# Mutating a nanobody against an FAD-binding protein

The target is an FAD-binding FR-type domain-containing protein from Actinomycetes.

Target sequence: MPLAAVPEELLHAVVARERVTPVITELTLEPLGATLEYLPGQYVLVCDEDYRVPVRSYSLASAPEPGGRLTLLVTRVEGGATSVWLADEVSTGDRVLVSGPYGTFVANTEAGRPVLCLAGGSGLAPVRALAQDAVRRGVPDPFTVFFSGRTEQDLIDQETFRDWGREHPRFRYLRTLTGAAGPAPLGRVGTVLPELVDDLSEHEIFIAGAPGFVAAGVRVARDLGCRPGRLHTEEFYAEPQPWGTEMSGE

Starting nanobody, numbered sequentially along the chain: QVQLVESGGGLVQPGGSLRLSCAASGFNLIKYTMGWFRQDPGKEREFVAALRPLISKTAYADSVKGRFTISRDNAKNTLYLQMNNPKPEDTAVYYCARADVGPNWEELEEYNYWGQGTQVTVSS

The predicted pose of the binder on its target:
């Protein structure tokens, strides 16, 4: 599949900021000029107009919109200047530099394969973009979202995913909770997923979340027969390291 | 561990050209403001050129505008300084530097990490 054009640096303005979990804020950005062209699943690099906060990667949390608005899911990290700025300090109208698109976490929509997406935390962002795109296309192939959180309040967009499941027979929403008690299923992805899906040999697979979540997802997907060339991963780190271990999960 | 290693210095004739390289390890170069500075013996380091994170903004000292070009190769994680038409006053030790954040990217104090330097000598 062709990648998007050469990355561009584009000014956006904040138009909405909403806390969606205790630690995740949804941020909506409107372009101030040219719009960013991207594929669902890609990410951007973000900083302030004056380069006062460090550049950080954020997966785009929606499929491309008319008018070019971008949506980010920002995990607030203590001591993380950029995440604190975006989650707590920006106001409507504030300017954000956006560079992109980047990344290869994109679906091969021509292949006609069933898709399984595994998301943890703000790893939901690229998964939601992929799911929204599939829904807009009428879910031509089975599409499953598996979303893991610690507690019920960490599972954003559940009603949206349930609505999609009701509207589209091939769309499936699955979830698990790893921490506090709540309605089942409880447990980690490696334990729960095999009880819900028994064969991944035909699937295109997308895994996004913290490094431990991604590692567990890869292991269970391989145990269920996934093909290496159809397995896509994106890791989300709590904060960047001072050396080159900072990765957006490609 | 952040490391910056300069190379490519040496003797060059006035009007010639020389390209300095700065191999970066321990971080992704595209995410940081990067700079080149130079120093004569007995003087403070002075700004030569800087490159903003992301795509393309650059700044140059007036003394080198139009002659020097800063660039990077993201695949090699390497910063460059192309020195065209060097003059005897360009003789100095050249340092590569990284700023963690950098609103004032021409300012020496913004830069937290430095290479060991590479000598450039422009013959008279």
């Amino acid at each position: 599949m062709p990648l998007a054009a050469v990355p561009e640096e584009l000014l956006h303005a904040v138009v909405a900021r909403e806390r969606v979990t205790p630690v995740i804020t949804e941020l909506t950005l409107e372009p101030l000029g040219a719009t960013l062209e991207y594929l669902p699943g890609q990410y951007v690099l973000v900083c302030d107009e004056d380069y006062r906060v460090p550049v950080r990667s954020y997966s785009l949390a929606s499929a491309p919109e008319p008018g070019g608005r971008l949506t980010l899911l920002v995990t607030r990290v203590e001591g993380g200047a950029t995440s604190v700025w975006l989650a707590d300090e920006v106001s409507t109208g504030d300017r954000v530099l956006v560079s992109g698109p980047y990344g290869t976490f994109v679906a091969n929509t021509e292949a006609g394969r069933p898709v399984l997406c595994l998301a943890g935390g703000s790893g939901l962002a690229p998964v939601r973009a992929l799911a929204q795109d599939a829904v807009r296309r009428g879910v031509p192939d089975p599409f499953t979202v598996f979303f893991s959180g610690r507690t019920e309040q960490d599972l954003i967009d559940q009603e949206t995913f349930r609505d999609w499941g009701r509207e589209h027979p091939r769309f499936r929403y699955l979830r698990t909770l790893t921490g506090a008690a709540g309605p089942a299923p409880l447990g980690r992805v490696g334990t729960v997923l095999p009880e819900l899906v028994d064969d991944l040999s035909e699937h295109e697979i997308f895994i996004a979340g913290a490094p431990g979540f991604v590692a567990a997802g890869v292991r269970v997907a391989r145990d269920l027969g996934c093909r290496p060339g159809r397995l896509h991963t994106e890791e989300f780190y709590a904060e960047p390291q001072p050396w080159g271990t900072e990765m957006s999960g490609e | 561990q952040v490391q910056l290693v300069e190379s490519g210095g040496g003797l060059v004739q006035p009007g010639g050209s020389l390209r300095l390289s700065c191999a970066a390890s321990g971080f992704n170069l595209i995410k940081y403001t990067m700079g080149w500075f130079r120093q004569d013996p007995g003087k403070e380091r002075e700004f030569v050129a800087a490159l903003r994170p992301l795509i393309s903004k650059t700044a140059y000292a007036d003394s080198v505008k139009g002659r020097f070009t800063i660039s990077r190769d993201n695949a090699k994680n390497t910063l460059y300084l192309q020195m065209n038409n060097p003059k005897p006053e360009d003789t100095a030790v050249y340092y590569c530097a990284r700023a963690d954040v950098g609103p004032n990217w021409e300012e020496l104090e913004e830069y937290n990490y430095w290479g060991q330097g590479t000598q450039v000598t422009v013959s008279s």

All structures and outcomes here come from computation, and none has been measured by experiment.

1. The first design combines K31F, S56G and G102P. In the starting nanobody, K31 in CDR1 rests against target V55 and forms a salt bridge with target E246, while S56 in CDR2 has no consistent contact. G102 in CDR3 makes a backbone-to-backbone hydrogen bond with target Y51. The calculation strongly disfavors the combination and finds no reliable binding arrangement. Proline lacks a backbone NH and restricts the loop, which could disrupt the bond to Y51, but any of the three mutations may be responsible.

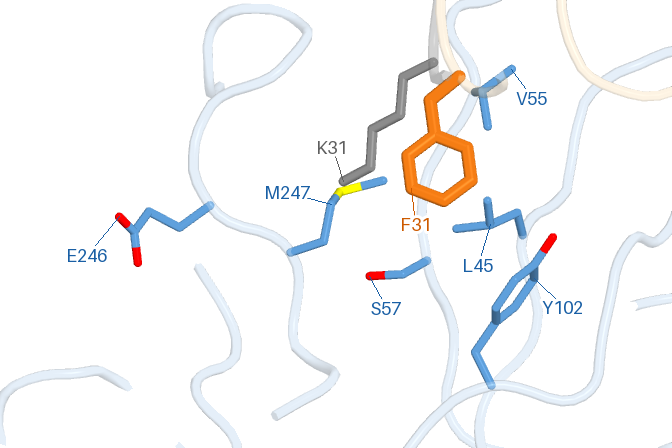
K31F near target L45, V55 and E246, with the old side chain in gray, the new one in orange and target residues in blue. Each close-up shows one of several predicted models, with close polar atoms joined by dashes; the text goes by what most predictions agree on, which may be fewer bonds.

2. R52W changes a CDR2 arginine that lies against the ring of target Y51. This design is also heavily disfavored, and its position on the target becomes uncertain. Tryptophan can stack with tyrosine, but its rigid, uncharged rings may be a poor substitute for arginine's flexible reach and positive charge.

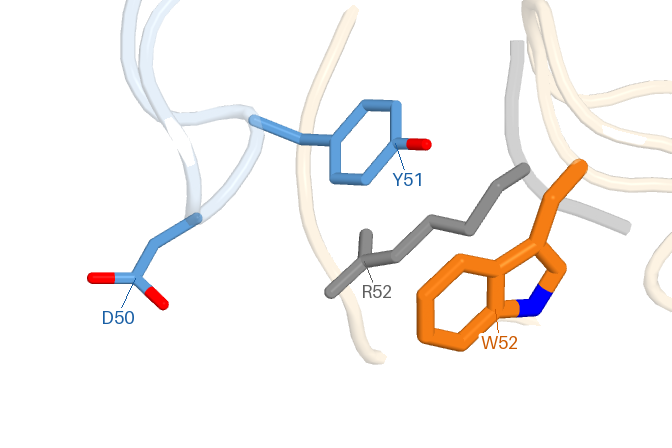
R52W beside target D50 and Y51.

3. Next come I55L, V101P and G102S together. Nanobody I55 in CDR2 touches the target loop at P7, E8 and E9. In CDR3, V101 lies along target R52, V53 and P54, and G102 bonds to the backbone of target Y51. The calculation is indifferent, so the starting nanobody remains the working design. L55 keeps the old contacts and adds a backbone hydrogen bond to target E9, while P101 holds on to target V53 and P54 but loses R52. S102 preserves the Y51 bond, and nanobody K31 gains a hydrogen bond to target S57. Small gains and losses may be canceling out.

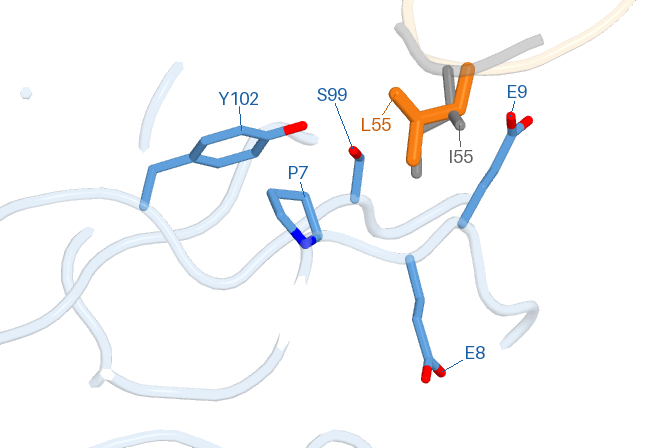
I55L with target P7, E8 and E9.

4. R52V puts a short, branched side chain in place of the nanobody arginine that meets target Y51. The result is strongly disfavored, with no dependable model of the complex. Valine probably cannot reach across the tyrosine ring, and it has no charge to offer it.

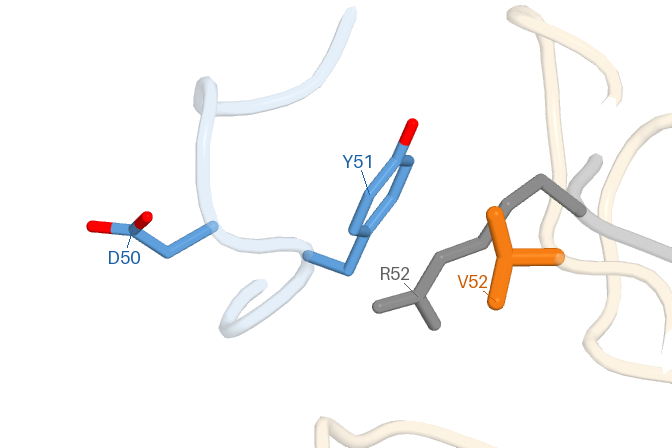
R52V next to target D50 and Y51.

5. G26P alters a CDR1 glycine that only grazes target W243. The calculation has no real preference, and the mutation is not kept. P26 makes no lasting contact, which suggests that this position lies at the fringe of the interface.

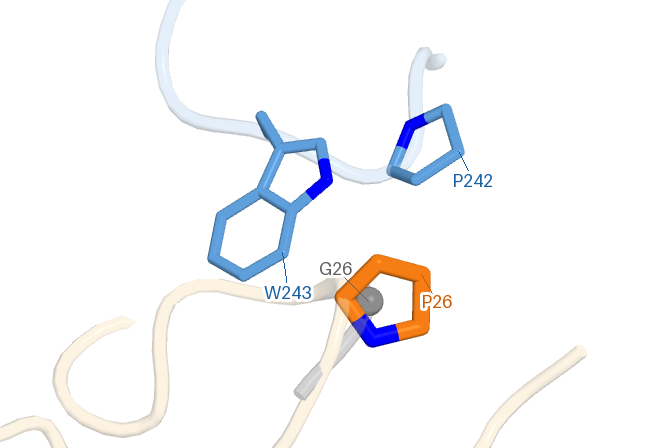
G26P near target P242 and W243, with the old nanobody superimposed on the new pose.

6. G26E gives the same glycine, with its faint contact to target W243, an acidic side chain. The design is neither favored nor disfavored, and glycine stays. E26 just brushes target M247 and finds no charged partner, so it probably has little to contribute.

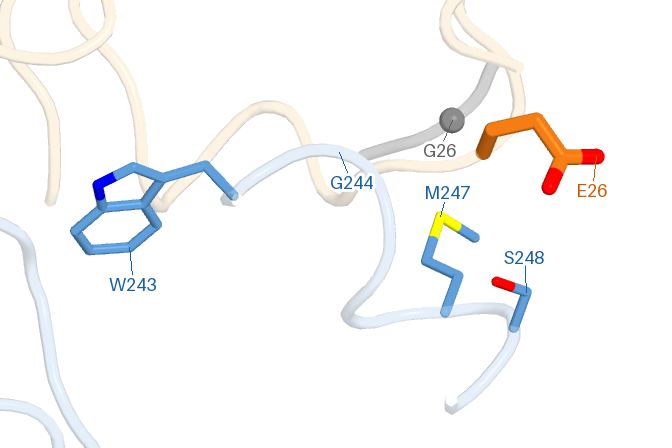
G26E among target W243, G244, M247 and S248.

7. I55L now appears alone, reshaping the nanobody side chain that sits against target P7, E8 and E9. The calculation rates it about level with the working design, which is unchanged. L55 touches target E8 and E9 but no longer P7. This largely acidic loop seems not to distinguish between the two hydrophobic shapes.

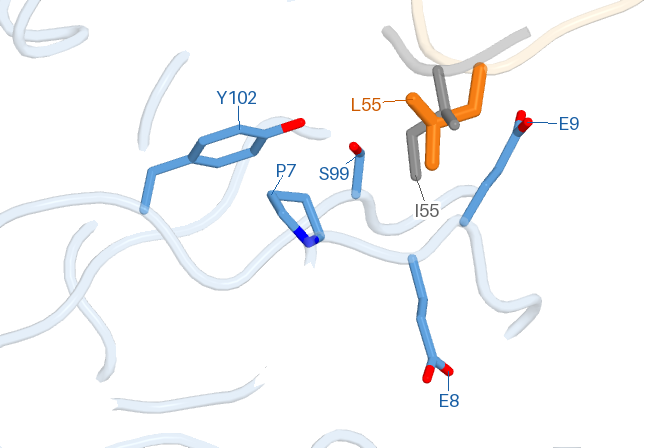
I55L alongside target P7, E8 and E9.

8. R52K keeps the positive charge of the nanobody residue that contacts target Y51, but carries it on an amine. The calculation disfavors it, though less severely than tryptophan or valine, and again cannot place the nanobody with confidence. Charge may therefore supply part of what is needed. The rest plausibly comes from arginine's flat guanidinium group, which can lie against an aromatic ring.

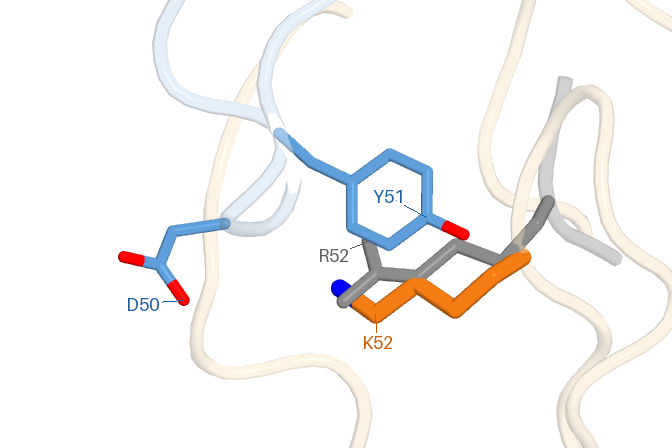
R52K with target D50 and Y51.

9. K31R swaps one basic residue for another where the nanobody touches target V55 and pairs with target E246. It makes no appreciable difference to the calculation, so lysine stays. R31 still contacts V55 but trades the salt bridge for a hydrogen bond to the backbone of target G244. Nanobody I55 also picks up a backbone hydrogen bond to target E9. Losing the E246 pairing at no net cost hints that it is dispensable.

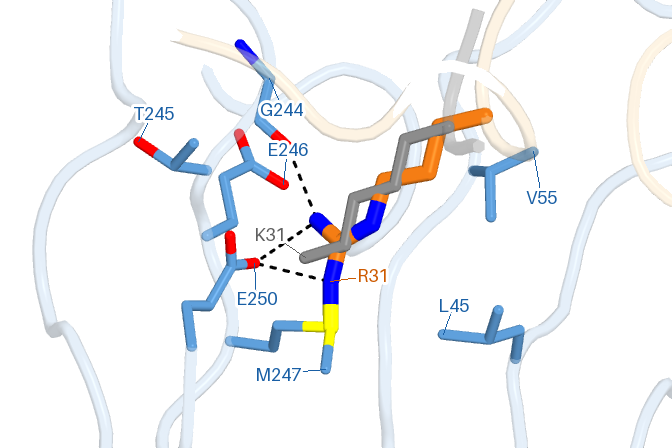
R31 replacing K31 near target V55, G244 and E246.

10. L54H changes a CDR2 leucine nestled among target L45, V55 and S99. The design is strongly disfavored and yields no trustworthy complex. That patch is mostly nonpolar, and histidine's flat, polar ring probably fits it poorly and lacks enough hydrogen-bonding partners there.

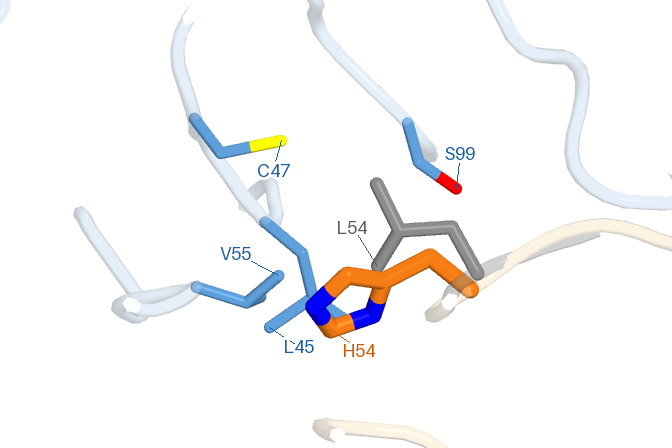
L54H among target L45, C47, V55 and S99, with the variant superimposed on the earlier design's pose.

11. K31M removes the charge from the nanobody lysine that touches target V55 and forms the salt bridge with target E246. The calculation favors it, and it becomes the working design. M31 retains the V55 contact without the salt bridge. Lysine, arginine and methionine can all lay a flexible chain against valine, but methionine does so without bringing a charge near a hydrophobic surface, which may explain its advantage.

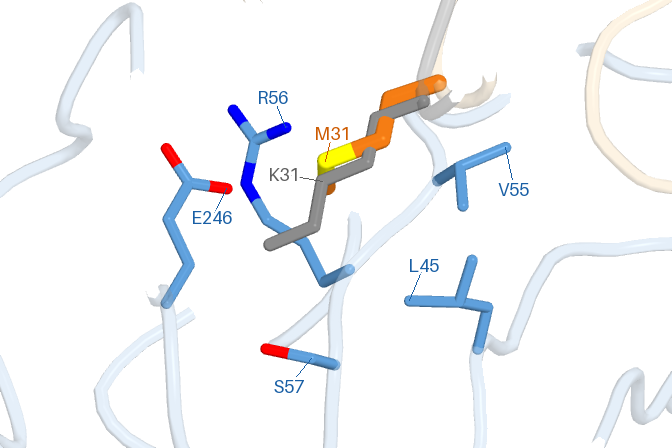
K31M with target L45, V55, R56 and E246.

12. I55G, T58A and P103D are added together. Nanobody I55 contacts target P7, E8 and E9, T58 in CDR2 has no regular partner, and P103 in CDR3 leans on target R52. This set is favored, and all three mutations join M31 in the working design. The nanobody shifts on the target: G55 only skims target E9, and nanobody L54 now reaches that residue. A58 remains out of contact, while D103 both touches target R52 and forms a salt bridge with it. The new charge pair and the room left by glycine are both plausible causes, but their effects cannot be separated.

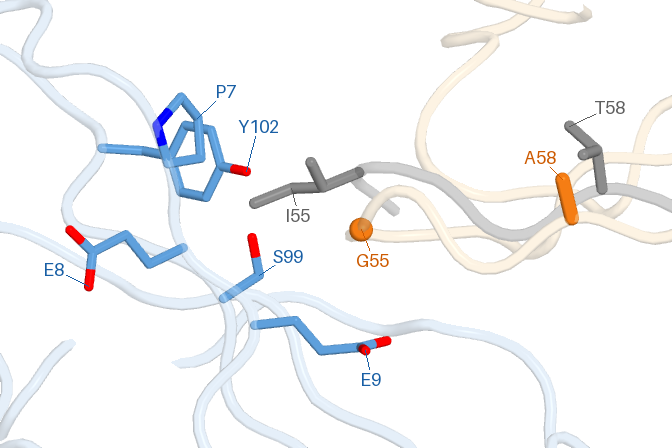
I55G and T58A, shown with target P7, E8, E9 and S99.

13. L54R replaces the nanobody leucine that now touches target E9 as well as L45, V55 and S99. The calculation disfavors it by a wide margin, and no convincing arrangement emerges. Although E9 offers an opposite charge, arginine would probably have to push its polar end into the hydrophobic patch. Together with the histidine result, this suggests that the position needs a nonpolar side chain.

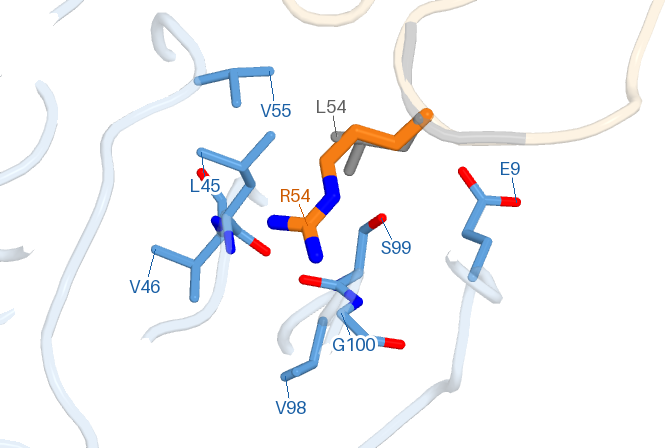
L54R near target E9, L45, V55 and S99, with the variant superimposed on the earlier design's pose.

14. D100E lengthens an acidic CDR3 side chain that has no stable contact with the target. It is favored by the calculation and enters the working design. E100 itself makes only a glancing contact with target P54, and the larger changes are elsewhere. Nanobody K57 in CDR2 forms a salt bridge with target E9 and settles against target Y51, and the backbone bond from nanobody G102 to Y51, seen in the starting design, returns. The benefit may be indirect, through how the loops sit, though the contacts do not show how one extra methylene achieves this.

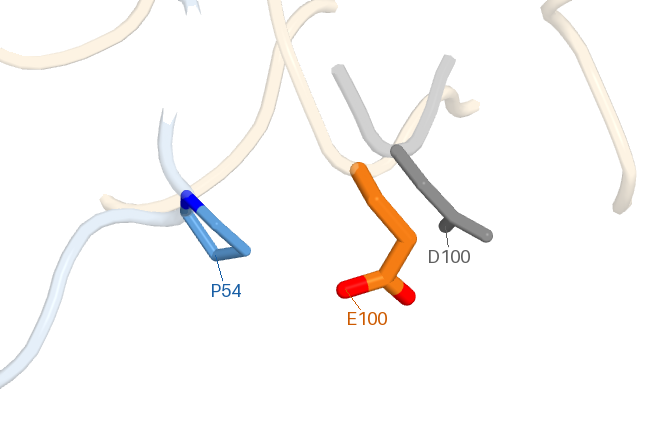
D100E beside target P54.

15. N28Y, I30W and E100Y introduce three aromatic side chains. In CDR1, N28 has no steady partner and I30 rests on target P7, while E100 in CDR3 lightly touches target P54. The combination is strongly disfavored and leaves the complex poorly defined, so none of it is kept. The rings may crowd the interface or distort the loops, but no single mutation can be blamed.

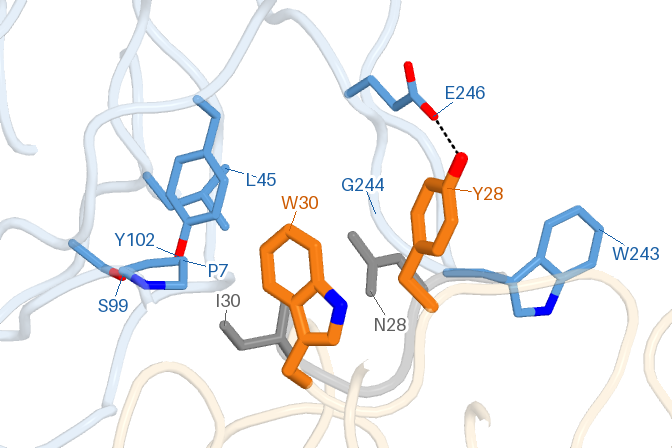
N28Y and I30W near target P7, L45, Y102 and W243.

16. P53M changes a CDR2 proline that sits against target Y51 and V55. The calculation disfavors it, and proline stays. M53 keeps both contacts and extends to target C47, which nanobody L54 now touches too. The added contacts do not explain the result. One possibility is that proline's rigid ring holds the loop in shape for its neighbors, nanobody R52 and L54.

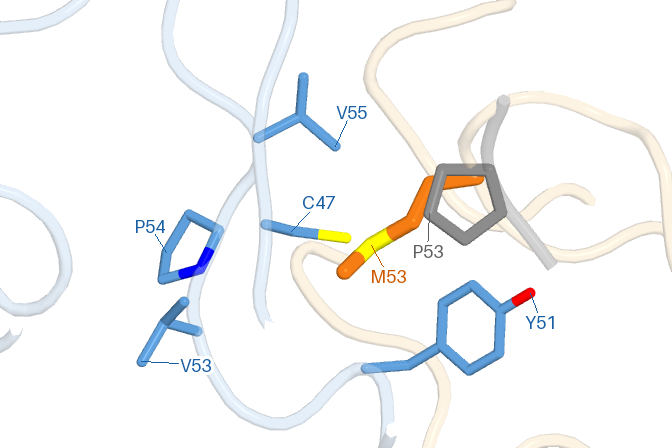
P53M with target C47, Y51 and V55.

The best design overall carries K31M, I55G, T58A, D100E and P103D. The calculation favors it greatly over the starting nanobody and models its interface with confidence.

Final nanobody: QVQLVESGGGLVQPGGSLRLSCAASGFNLIMYTMGWFRQDPGKEREFVAALRPLGSKAAYADSVKGRFTISRDNAKNTLYLQMNNPKPEDTAVYYCARAEVGDNWEELEEYNYWGQGTQVTVSS

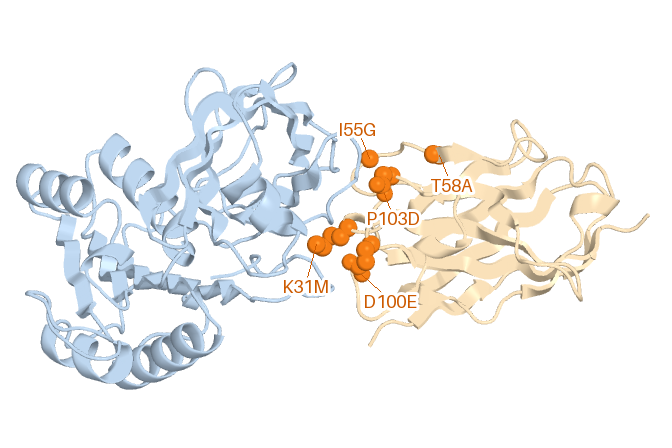
The final complex, with the target in pale blue, the nanobody in pale orange and side chains that differ from the start as orange spheres.

The predictions favor a binder that surrounds target Y51 and covers the neighboring hydrophobic patch at L45 and V55. The most demanding positions tested are in CDR2. Nanobody position 52 prefers arginine against Y51 over lysine, valine or tryptophan. Position 53 prefers proline to methionine, and position 54 prefers leucine on the patch to histidine or arginine. From CDR1, an uncharged, flexible methionine at 31 is favored, touching target L45, V55 and R56 in the final model, while nanobody I30 rests on target P7.

Around that core, the favored design uses a lysine at 57 to pair with target E9 and to both contact and hydrogen-bond with target Y51. In CDR3, V101 lies along target R52, V53 and P54, and the backbones of G102 and D103 bond to that of Y51. D103 still touches target R52, although its salt bridge is absent from the final model. Glutamate is preferred to aspartate at nanobody position 100, apparently for indirect reasons. Position 26 tolerates quite different residues, and position 55 does not seem to need a large side chain.

The predictions argue against replacing nanobody R52 or P53 and against putting polar or charged groups at 54. Proline at 102 and aromatic residues at 28, 30, 31 and 100 call for caution, although they appear only in disfavored combinations.